# Mutating a minibinder against the lipoprotein Blc

The target is the outer membrane lipoprotein Blc from Gammaproteobacteria.

Target sequence: MRHILNGNLQIILLFFILSGCTSKPETVLPVTNFSLDSYLGVWHEIARIDNRFERGLTDVTATYANRNDGGIEVLNRGYHLESNQWKEATGKAYFLEDQSIGHLKVSFFGPFYSSYLIFEYSEGSYAYVTGNSYEYLWLLSRTKVVSKTVIDKFISKANSLGFDTSKLIYNASYFDQKPTLSGEELL

Starting binder: MPGAYMPFEPKQFLKLPKEEAAEVLNEQLTSALSFFLEYLKEEIEEDPDDEQSIYYYNRVYDILERRAQ

Here is the predicted structure of the unmutated complex.
């Protein structure tokens, strides 16, 4: 009796942990033309909806490389202004479906995964990324500086899907060339 | 994932039974534990009576201290 109940609890807990890796905003669909080879290397975070784990960070980058196990190695770096230190996090990511579909799971902590969903992708240029909910939104770019048109298209697309783009903040390096947008300026 | 994004892993971890949680902590990279220690410190600063965060702060601190020896 006790083994059966404990076994059921273990199964329920495992399903709960795994179910978090497929969540997404209901209006958002992943790209179907994704190319992993063209996504590897360094991406600059141009804009984000601020989240607890990036609060106070500037000059944020994400670097992706192949892993020997068929997954993706993730190295995130950001400069923490208040402490005058670089922060790093290393993680791993795997596709949830075929590699042409931009919906992945990512982990920075043990067996726990979160959703990583690419919903716009311009090979070698920019990517729009969300996570488990509308509280997560990123504009990534191969370059530190992007045009006003890139920013405007990003904001327009995100608004149309239901993101609150008034919550966007921008990377400090973008500040020197920032466009006239409705997005929130970095302090 | 851009930045040091970890929005759901601390909450999912905190639901584990303590014995299972101890095994998970011992398997983490030192850099992941350092990040988690800072997360727990912020939880405690917001709520000094958060017994769960205090418990895990001490568990993570002990692991990091042993690894530094």
């Amino acid at each position: 009796m006790r083994h059966i109940l404990n076994g059921n609890l273990q199964i329920i807990l495992l399903f709960f942990i795994l179910s978090g890796c497929t969540s997404k905003p209901e209006t958002v669909l992943p790209v179907t033309n994704f190319s992993l080879d063209s996504y590897l290397g360094v991406w600059h975070e141009i804009a984000r909806i601020d989240n607890r784990f990036e609060r106070g960070l500037t000059d944020v980058t994400a670097t992706y490389a192949n892993r020997n196990d068929g997954g993706i190695e993730v190295l995130n770096r950001g400069y923490h202004l208040e402490s005058n230190q670089w922060k790093e996090a290393t993680g791993k990511a795997y596709f949830l479906e075929d590699q042409s579909i931009g919906h992945l799971k990512v982990s920075f902590f043990g067996p726990f995964y979160s959703s990583y969903l690419i919903f716009e992708y311009s090979e070698g240029s920019y990517a729009y990324v969300t996570g488990n909910s509308y509280e997560y939104l990123w504009l990534l770019s191969r370059t530190k500086v992007v045009s006003k048109t890139v920013i405007d298209k990003f904001i327009s697309k995100a608004n149309s899907l239901g993101f609150d783009t008034s919550k966007l903040i921008y990377n400090a390096s973008y500040f020197d060339q920032k466009p006239t947008l409705s997005g929130e300026e970095l302090l | 994932m851009p930045g040091a994004y970890m929005p759901f892993e601390p909450k999912q971890f905190l639901k584990l039974p303590k014995e299972e949680a101890a095994e998970v902590l011992n398997e983490q990279l030192t850099s992941a534990l350092s990040f988690f220690l800072e997360y727990l410190k912020e939880e405690i600063e917001e709520d000094p009576d958060d017994e769960q965060s205090i418990y895990y702060y001490n568990r993570v601190y002990d692991i990091l201290e042993r690894r530094a020896q």

Nothing here is measured: every structure and outcome is a computed prediction.

## Y5->V/E9->L

If only improvements make the budget, does Y5->V/E9->L qualify? It doesn't; predicted binding is flat. Both mutations put aliphatic side chains in the binder's first helix, but neither version settles convincingly on Blc. The starting design remains the incumbent.

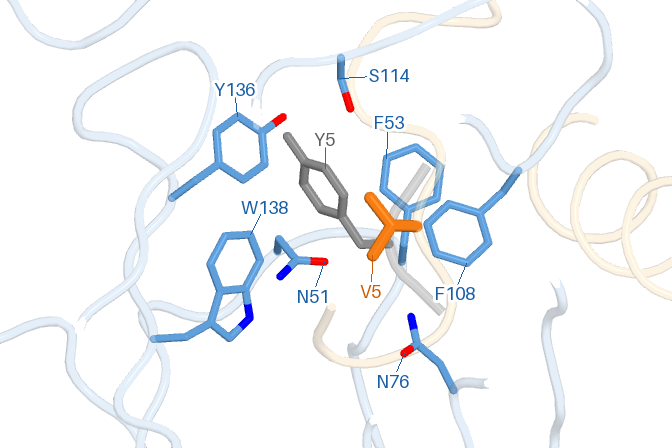
Y5->V, with the old side chain gray, the new one orange, and target residues including F108, S114 and W138 blue. Only one of the repeated predictions is pictured each time, with dashes for its possible hydrogen bonds; the text follows the consensus of the predictions, so the two can differ.

## Y5->S/E9->F/Q12->V/E42->Q

Does Y5->S/E9->F/Q12->V/E42->Q help or harm? It harms predicted binding. The first helix loses a ring at position 5 and turns hydrophobic at 9 and 12, while the third loses a charge. Without a reliable pose, the cause is unclear.

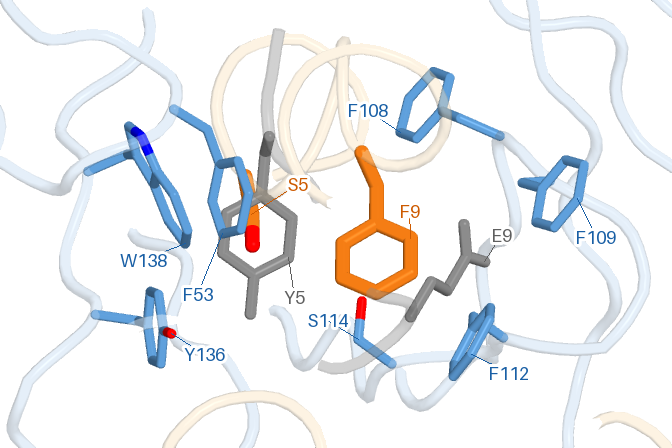
Y5->S/E9->F with target F108, F109, F112 and W138.

## M1->Y/P2->H/Y5->V/F8->I

Is M1->Y/P2->H/Y5->V/F8->I better, worse or the same? Worse, by prediction. Aromatic rings enter the binder's N-terminal loop and leave its first helix, and its placement stays uncertain.

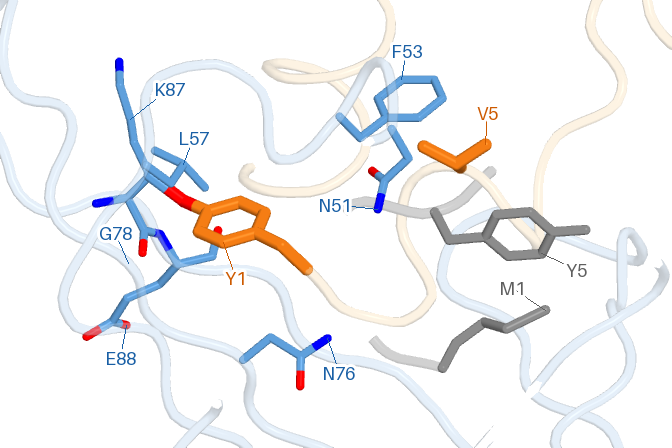
M1->Y/Y5->V with target F53, L57 and N76, the old binder overlaid on the new pose.

## Q12->M/E43->Q

Does Q12->M/E43->Q earn a place? No; expected binding goes down. A greasier first helix and one less acid on the third still yield no dependable contacts to interpret.

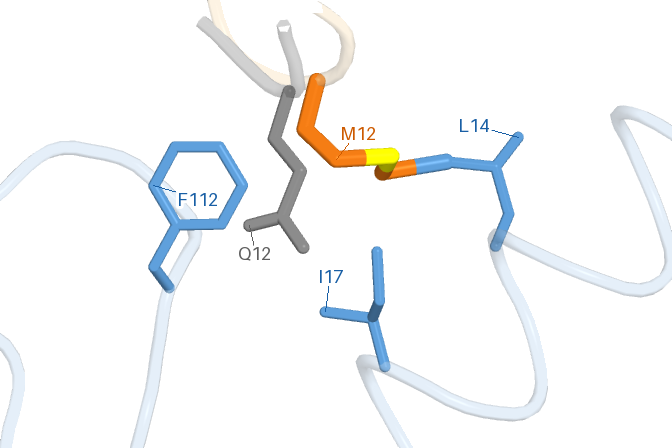
Q12->M with target L14, I17 and F112, the old binder overlaid on the new pose.

## A4->D

Plainly, does A4->D help or harm? It harms computed binding. A small methyl group in the first helix gives way to a charged side chain, but the docking is too uncertain to explain the loss.

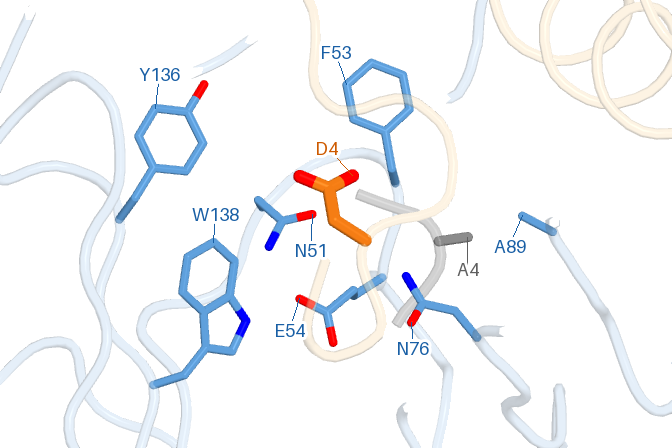
A4->D with target F53, E54, N76 and W138.

## F8->E

How does F8->E compare with the incumbent? It is predicted to be far better, and the binder now has a well-defined pose. In the first helix, E8 rests against target G20 and S114, makes a backbone hydrogen bond to S114, and hydrogen-bonds to target N132. This polar patch plausibly suits a carboxylate better than a phenyl ring, which cannot satisfy its hydrogen-bonding groups. The variant becomes the incumbent.

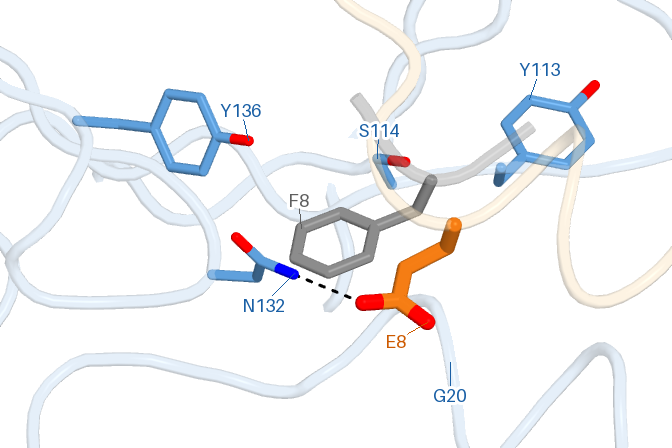
F8->E with target G20, S114 and N132.

## M1->Y/L16->F

Is M1->Y/L16->F worth paying for? No; predicted binding falls sharply. Both are loop positions. The incumbent's M1 nestles among target V106, F108, Y116 and W138, its backbone bonding to target N76, while binder L16 leans on target F112. With both replaced, the defined pose disappears. Rigid rings may fit poorly where flexible chains sat, though either mutation could be responsible.

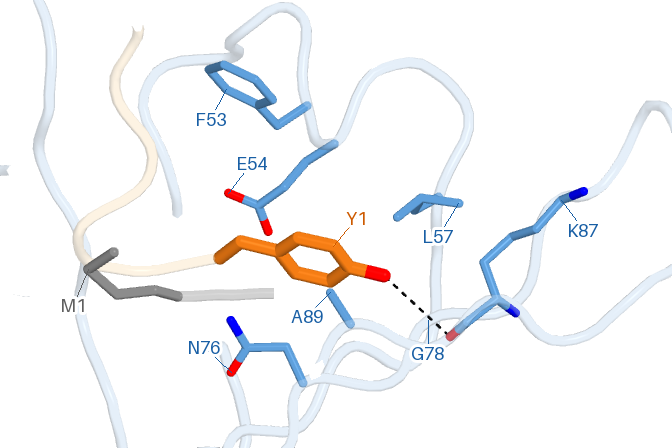
M1->Y with target F53, E54, L57 and N76.

## A4->L/E9->M/L16->F/Q28->N

Does A4->L/E9->M/L16->F/Q28->N help or hurt? It hurts modelled binding badly. In the incumbent, A4 touches target F108, and E9 hydrogen-bonds to target S114 and the F108 backbone. In the binder's loops, L16 meets target F112 and Q28 reaches the backbone of target G110.

The variant has no trustworthy pose. Methionine is a poor substitute for a hydrogen-bonding glutamate, and asparagine has less reach than glutamine, but the effects cannot be separated.

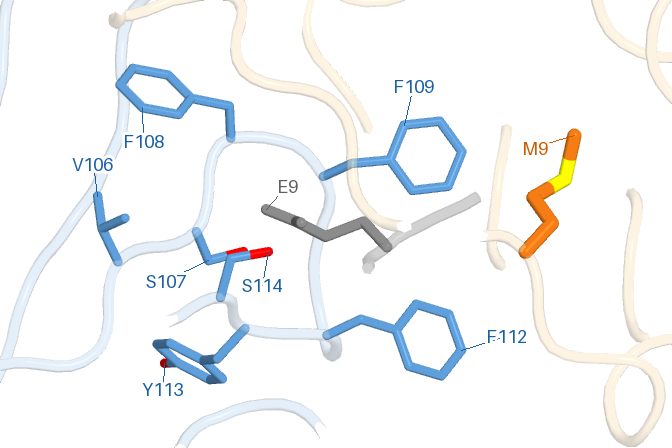
E9->M with target F108, F109 and S114, the variant overlaid on the earlier pose.

## Y5->F/P10->F

Is Y5->F/P10->F better, worse or unchanged? Far better, the prediction says. Binder position 5 loses its hydroxyl and its hydrogen bonds to the backbone of target S115 and N132. Its ring stays against target V106, S114 and W138, trading Y136 for F108 and Y116. Binder P10 had no lasting contact, whereas F10 lies against target F53 and F109. Binder M1 also switches its backbone bonding from target N76 to E45 and E54.

Added aromatic packing and the removal of a helical proline could both contribute. The pair is carried forward together.

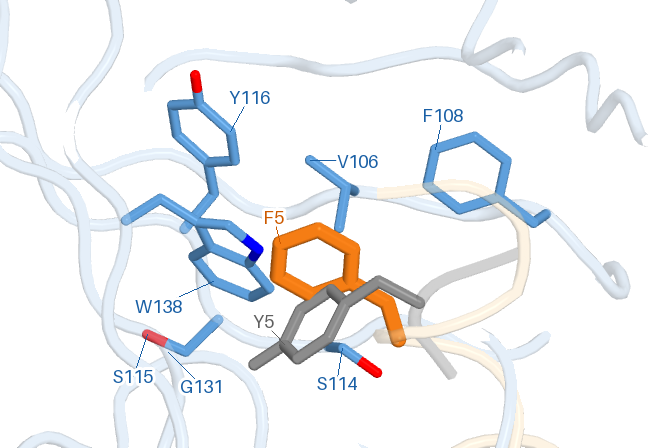
Y5->F with target V106, F108, Y116 and W138.

## E9->I/E20->A/L29->F/L33->I

Does E9->I/E20->A/L29->F/L33->I make the cut? It doesn't; computed binding drops steeply, and the pose shifts. Binder I9 still touches target F109 and F112 but loses glutamate's hydrogen bonds to target S107 and the F108 and F109 backbone.

In the binder's second helix, position 20 remains unengaged. Loop residue F29 presses more firmly on target T90, and third-helix position 33 loses a faint contact with target F109. The missing hydrogen bonds are the likeliest cause, though not an isolated one.

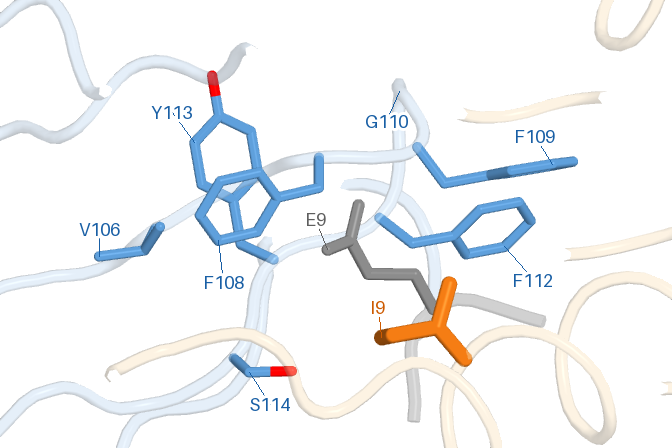
E9->I with target F108, F109 and F112.

## E9->Q/S31->N/F35->Y/E42->D

Does E9->Q/S31->N/F35->Y/E42->D help or harm? It helps predicted binding. Binder Q9 gives up the bond to target S107 but bonds to target S114 and the backbone of V106, F108 and F109. An amide both donates and accepts hydrogen bonds, which may suit exposed backbone.

On the binder's third helix, N31 only grazes target E88, as serine did. Binder Y35 keeps target F53, trades K87 for E88 and A89, and adds a hydrogen bond to the E88 backbone. Binder D42 preserves the salt bridge to target R52. Elsewhere, binder E8 picks up bonds to target S114 and N132. All four mutations enter the incumbent, with no way to apportion credit.

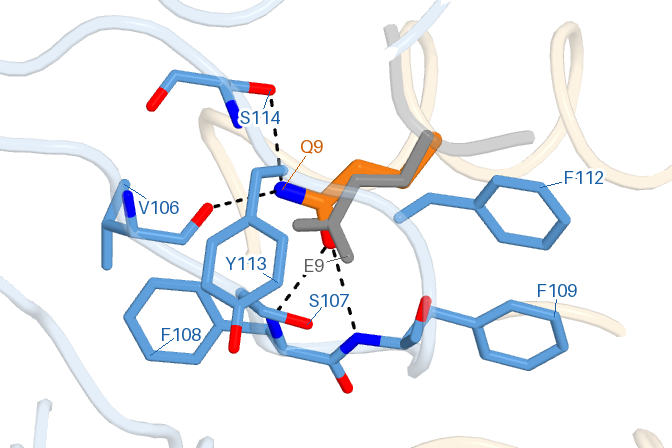
E9->Q with target V106, F108, F109 and S114.

## A4->F

Where does A4->F stand against the incumbent? It is predicted to be far worse. The alanine sits against target W138, while the phenylalanine instead meets target F53, E54, N76 and A89. Binder P2 loses target E54, L57 and V60 and moves to W138. The large ring probably crowds the N-terminal loop out of its seat.

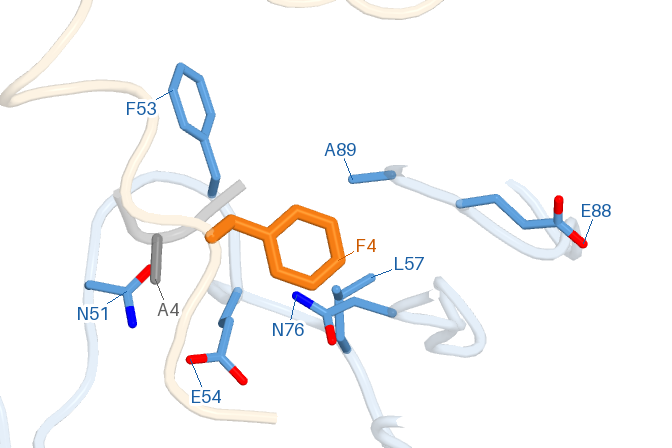
A4->F with target F53, E54, N76 and A89.

## Y39->F

Does Y39->F justify the expense? No; expected binding is about level. This third-helix residue trades a glancing contact with target F53 for packing against R52, while binder D42 loses its salt bridge to that arginine. The changes may cancel, and the incumbent keeps Y39.

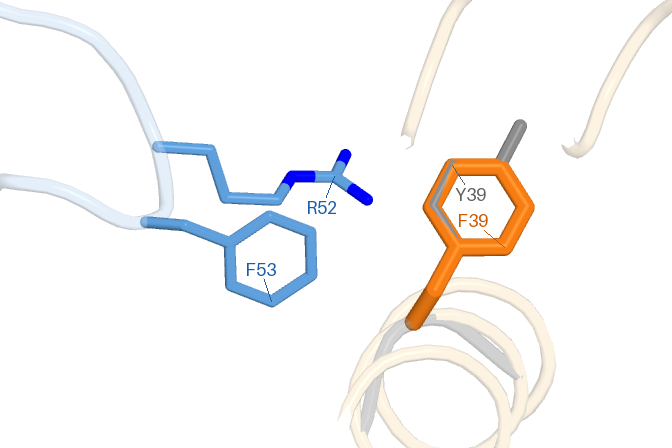
Y39->F with target R52 and F53.

## E8->K/F13->M

Is E8->K/F13->M a help or a harm? A large harm to modelled binding. Binder E8 hydrogen-bonds to target S114 and N132, whereas lysine merely brushes N132. Further along the first helix, M13 retains phenylalanine's contacts with target F109 and F112. Binder P2 also leaves target E54 and L57. The lost hydrogen bonds point toward the charge reversal, although M13 may contribute.

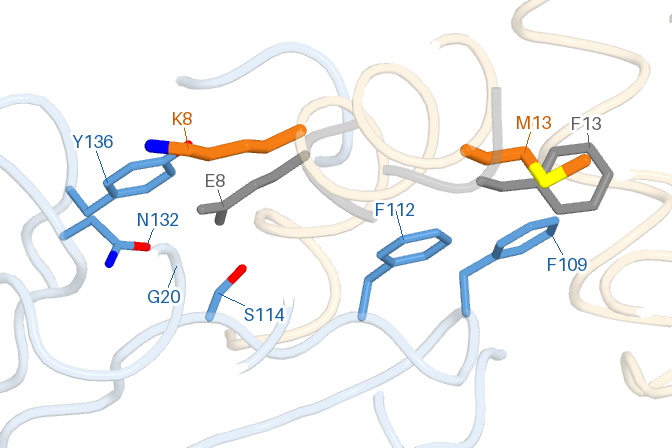
E8->K/F13->M with target F109, F112, S114 and N132.

## P2->Y/F5->L/Q9->Y/V24->I

Is P2->Y/F5->L/Q9->Y/V24->I better, worse or the same? Far worse, as computed. Binder Y2 trades target V60 and R77 for F53 and A89. Binder L5 keeps target F108 and gains F53, but loses V106, S114, Y116 and W138. Binder Y9 makes none of glutamine's hydrogen bonds, while I24 in the second helix still meets target P111.

Binder M1 also loses its backbone bonds. The damage appears spread across the N-terminal segment, and the incumbent stands.

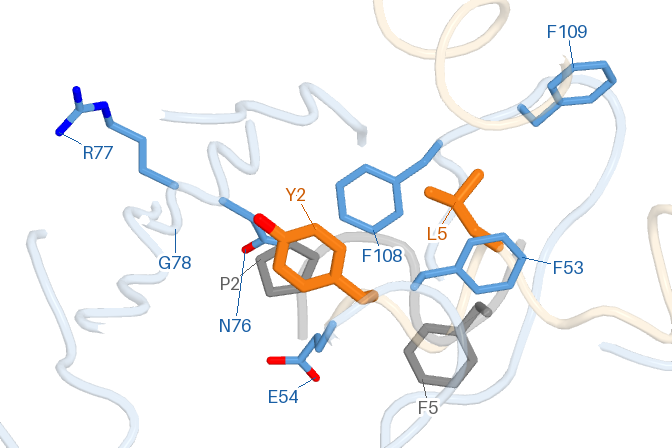
P2->Y/F5->L with target F53, E54, N76 and F108, the old binder overlaid on the new pose.

## The best design and what Blc wants

The best design carries Y5->F/F8->E/E9->Q/P10->F/S31->N/F35->Y/E42->D. It is predicted to bind far better than the start, with a confidently modelled interface.

Final binder: MPGAFMPEQFKQFLKLPKEEAAEVLNEQLTNALSYFLEYLKDEIEEDPDDEQSIYYYNRVYDILERRAQ

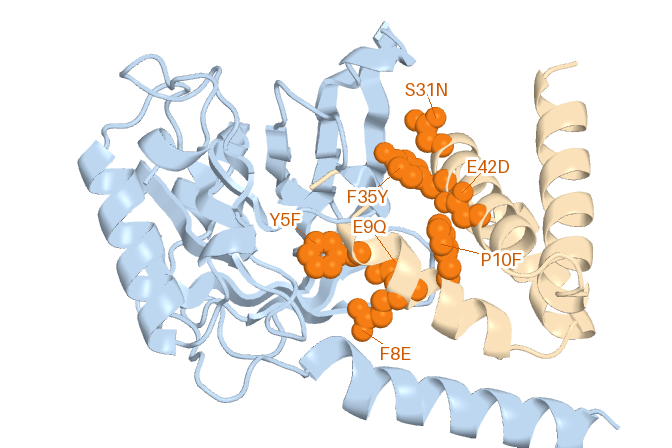
The final complex, with the target pale blue, the binder pale orange, and side chains that differ from the start as orange spheres.

The predictions favor an interface carried mainly by the binder's N-terminal loop and first helix. Flexible M1 lies against target Y116, V129, W138 and L140, compact P2 fits beside target L57 and V60, and position 4 stays small. Binder F5 meets the aromatic patch around target F108 and W138, while binder F10 and F13 cover target F53, F109 and F112.

Between those rings, the predictions favor polar side chains: glutamate at 8 for target S114 and N132, the only gain traced to a single mutation, and glutamine at 9 for the target's backbone. Further support comes from binder Q28 and Y35, which also bond to target backbone, and from binder E38 and D42, which pair with target K87 and R52.

The clearest thing to avoid is bulk at binder position 4. Aromatics at 1, 2 or 16, a non-aromatic residue at 5, lysine at 8 and hydrophobic replacements at 9 also look unfavorable in the predictions, though each was tried only alongside other mutations.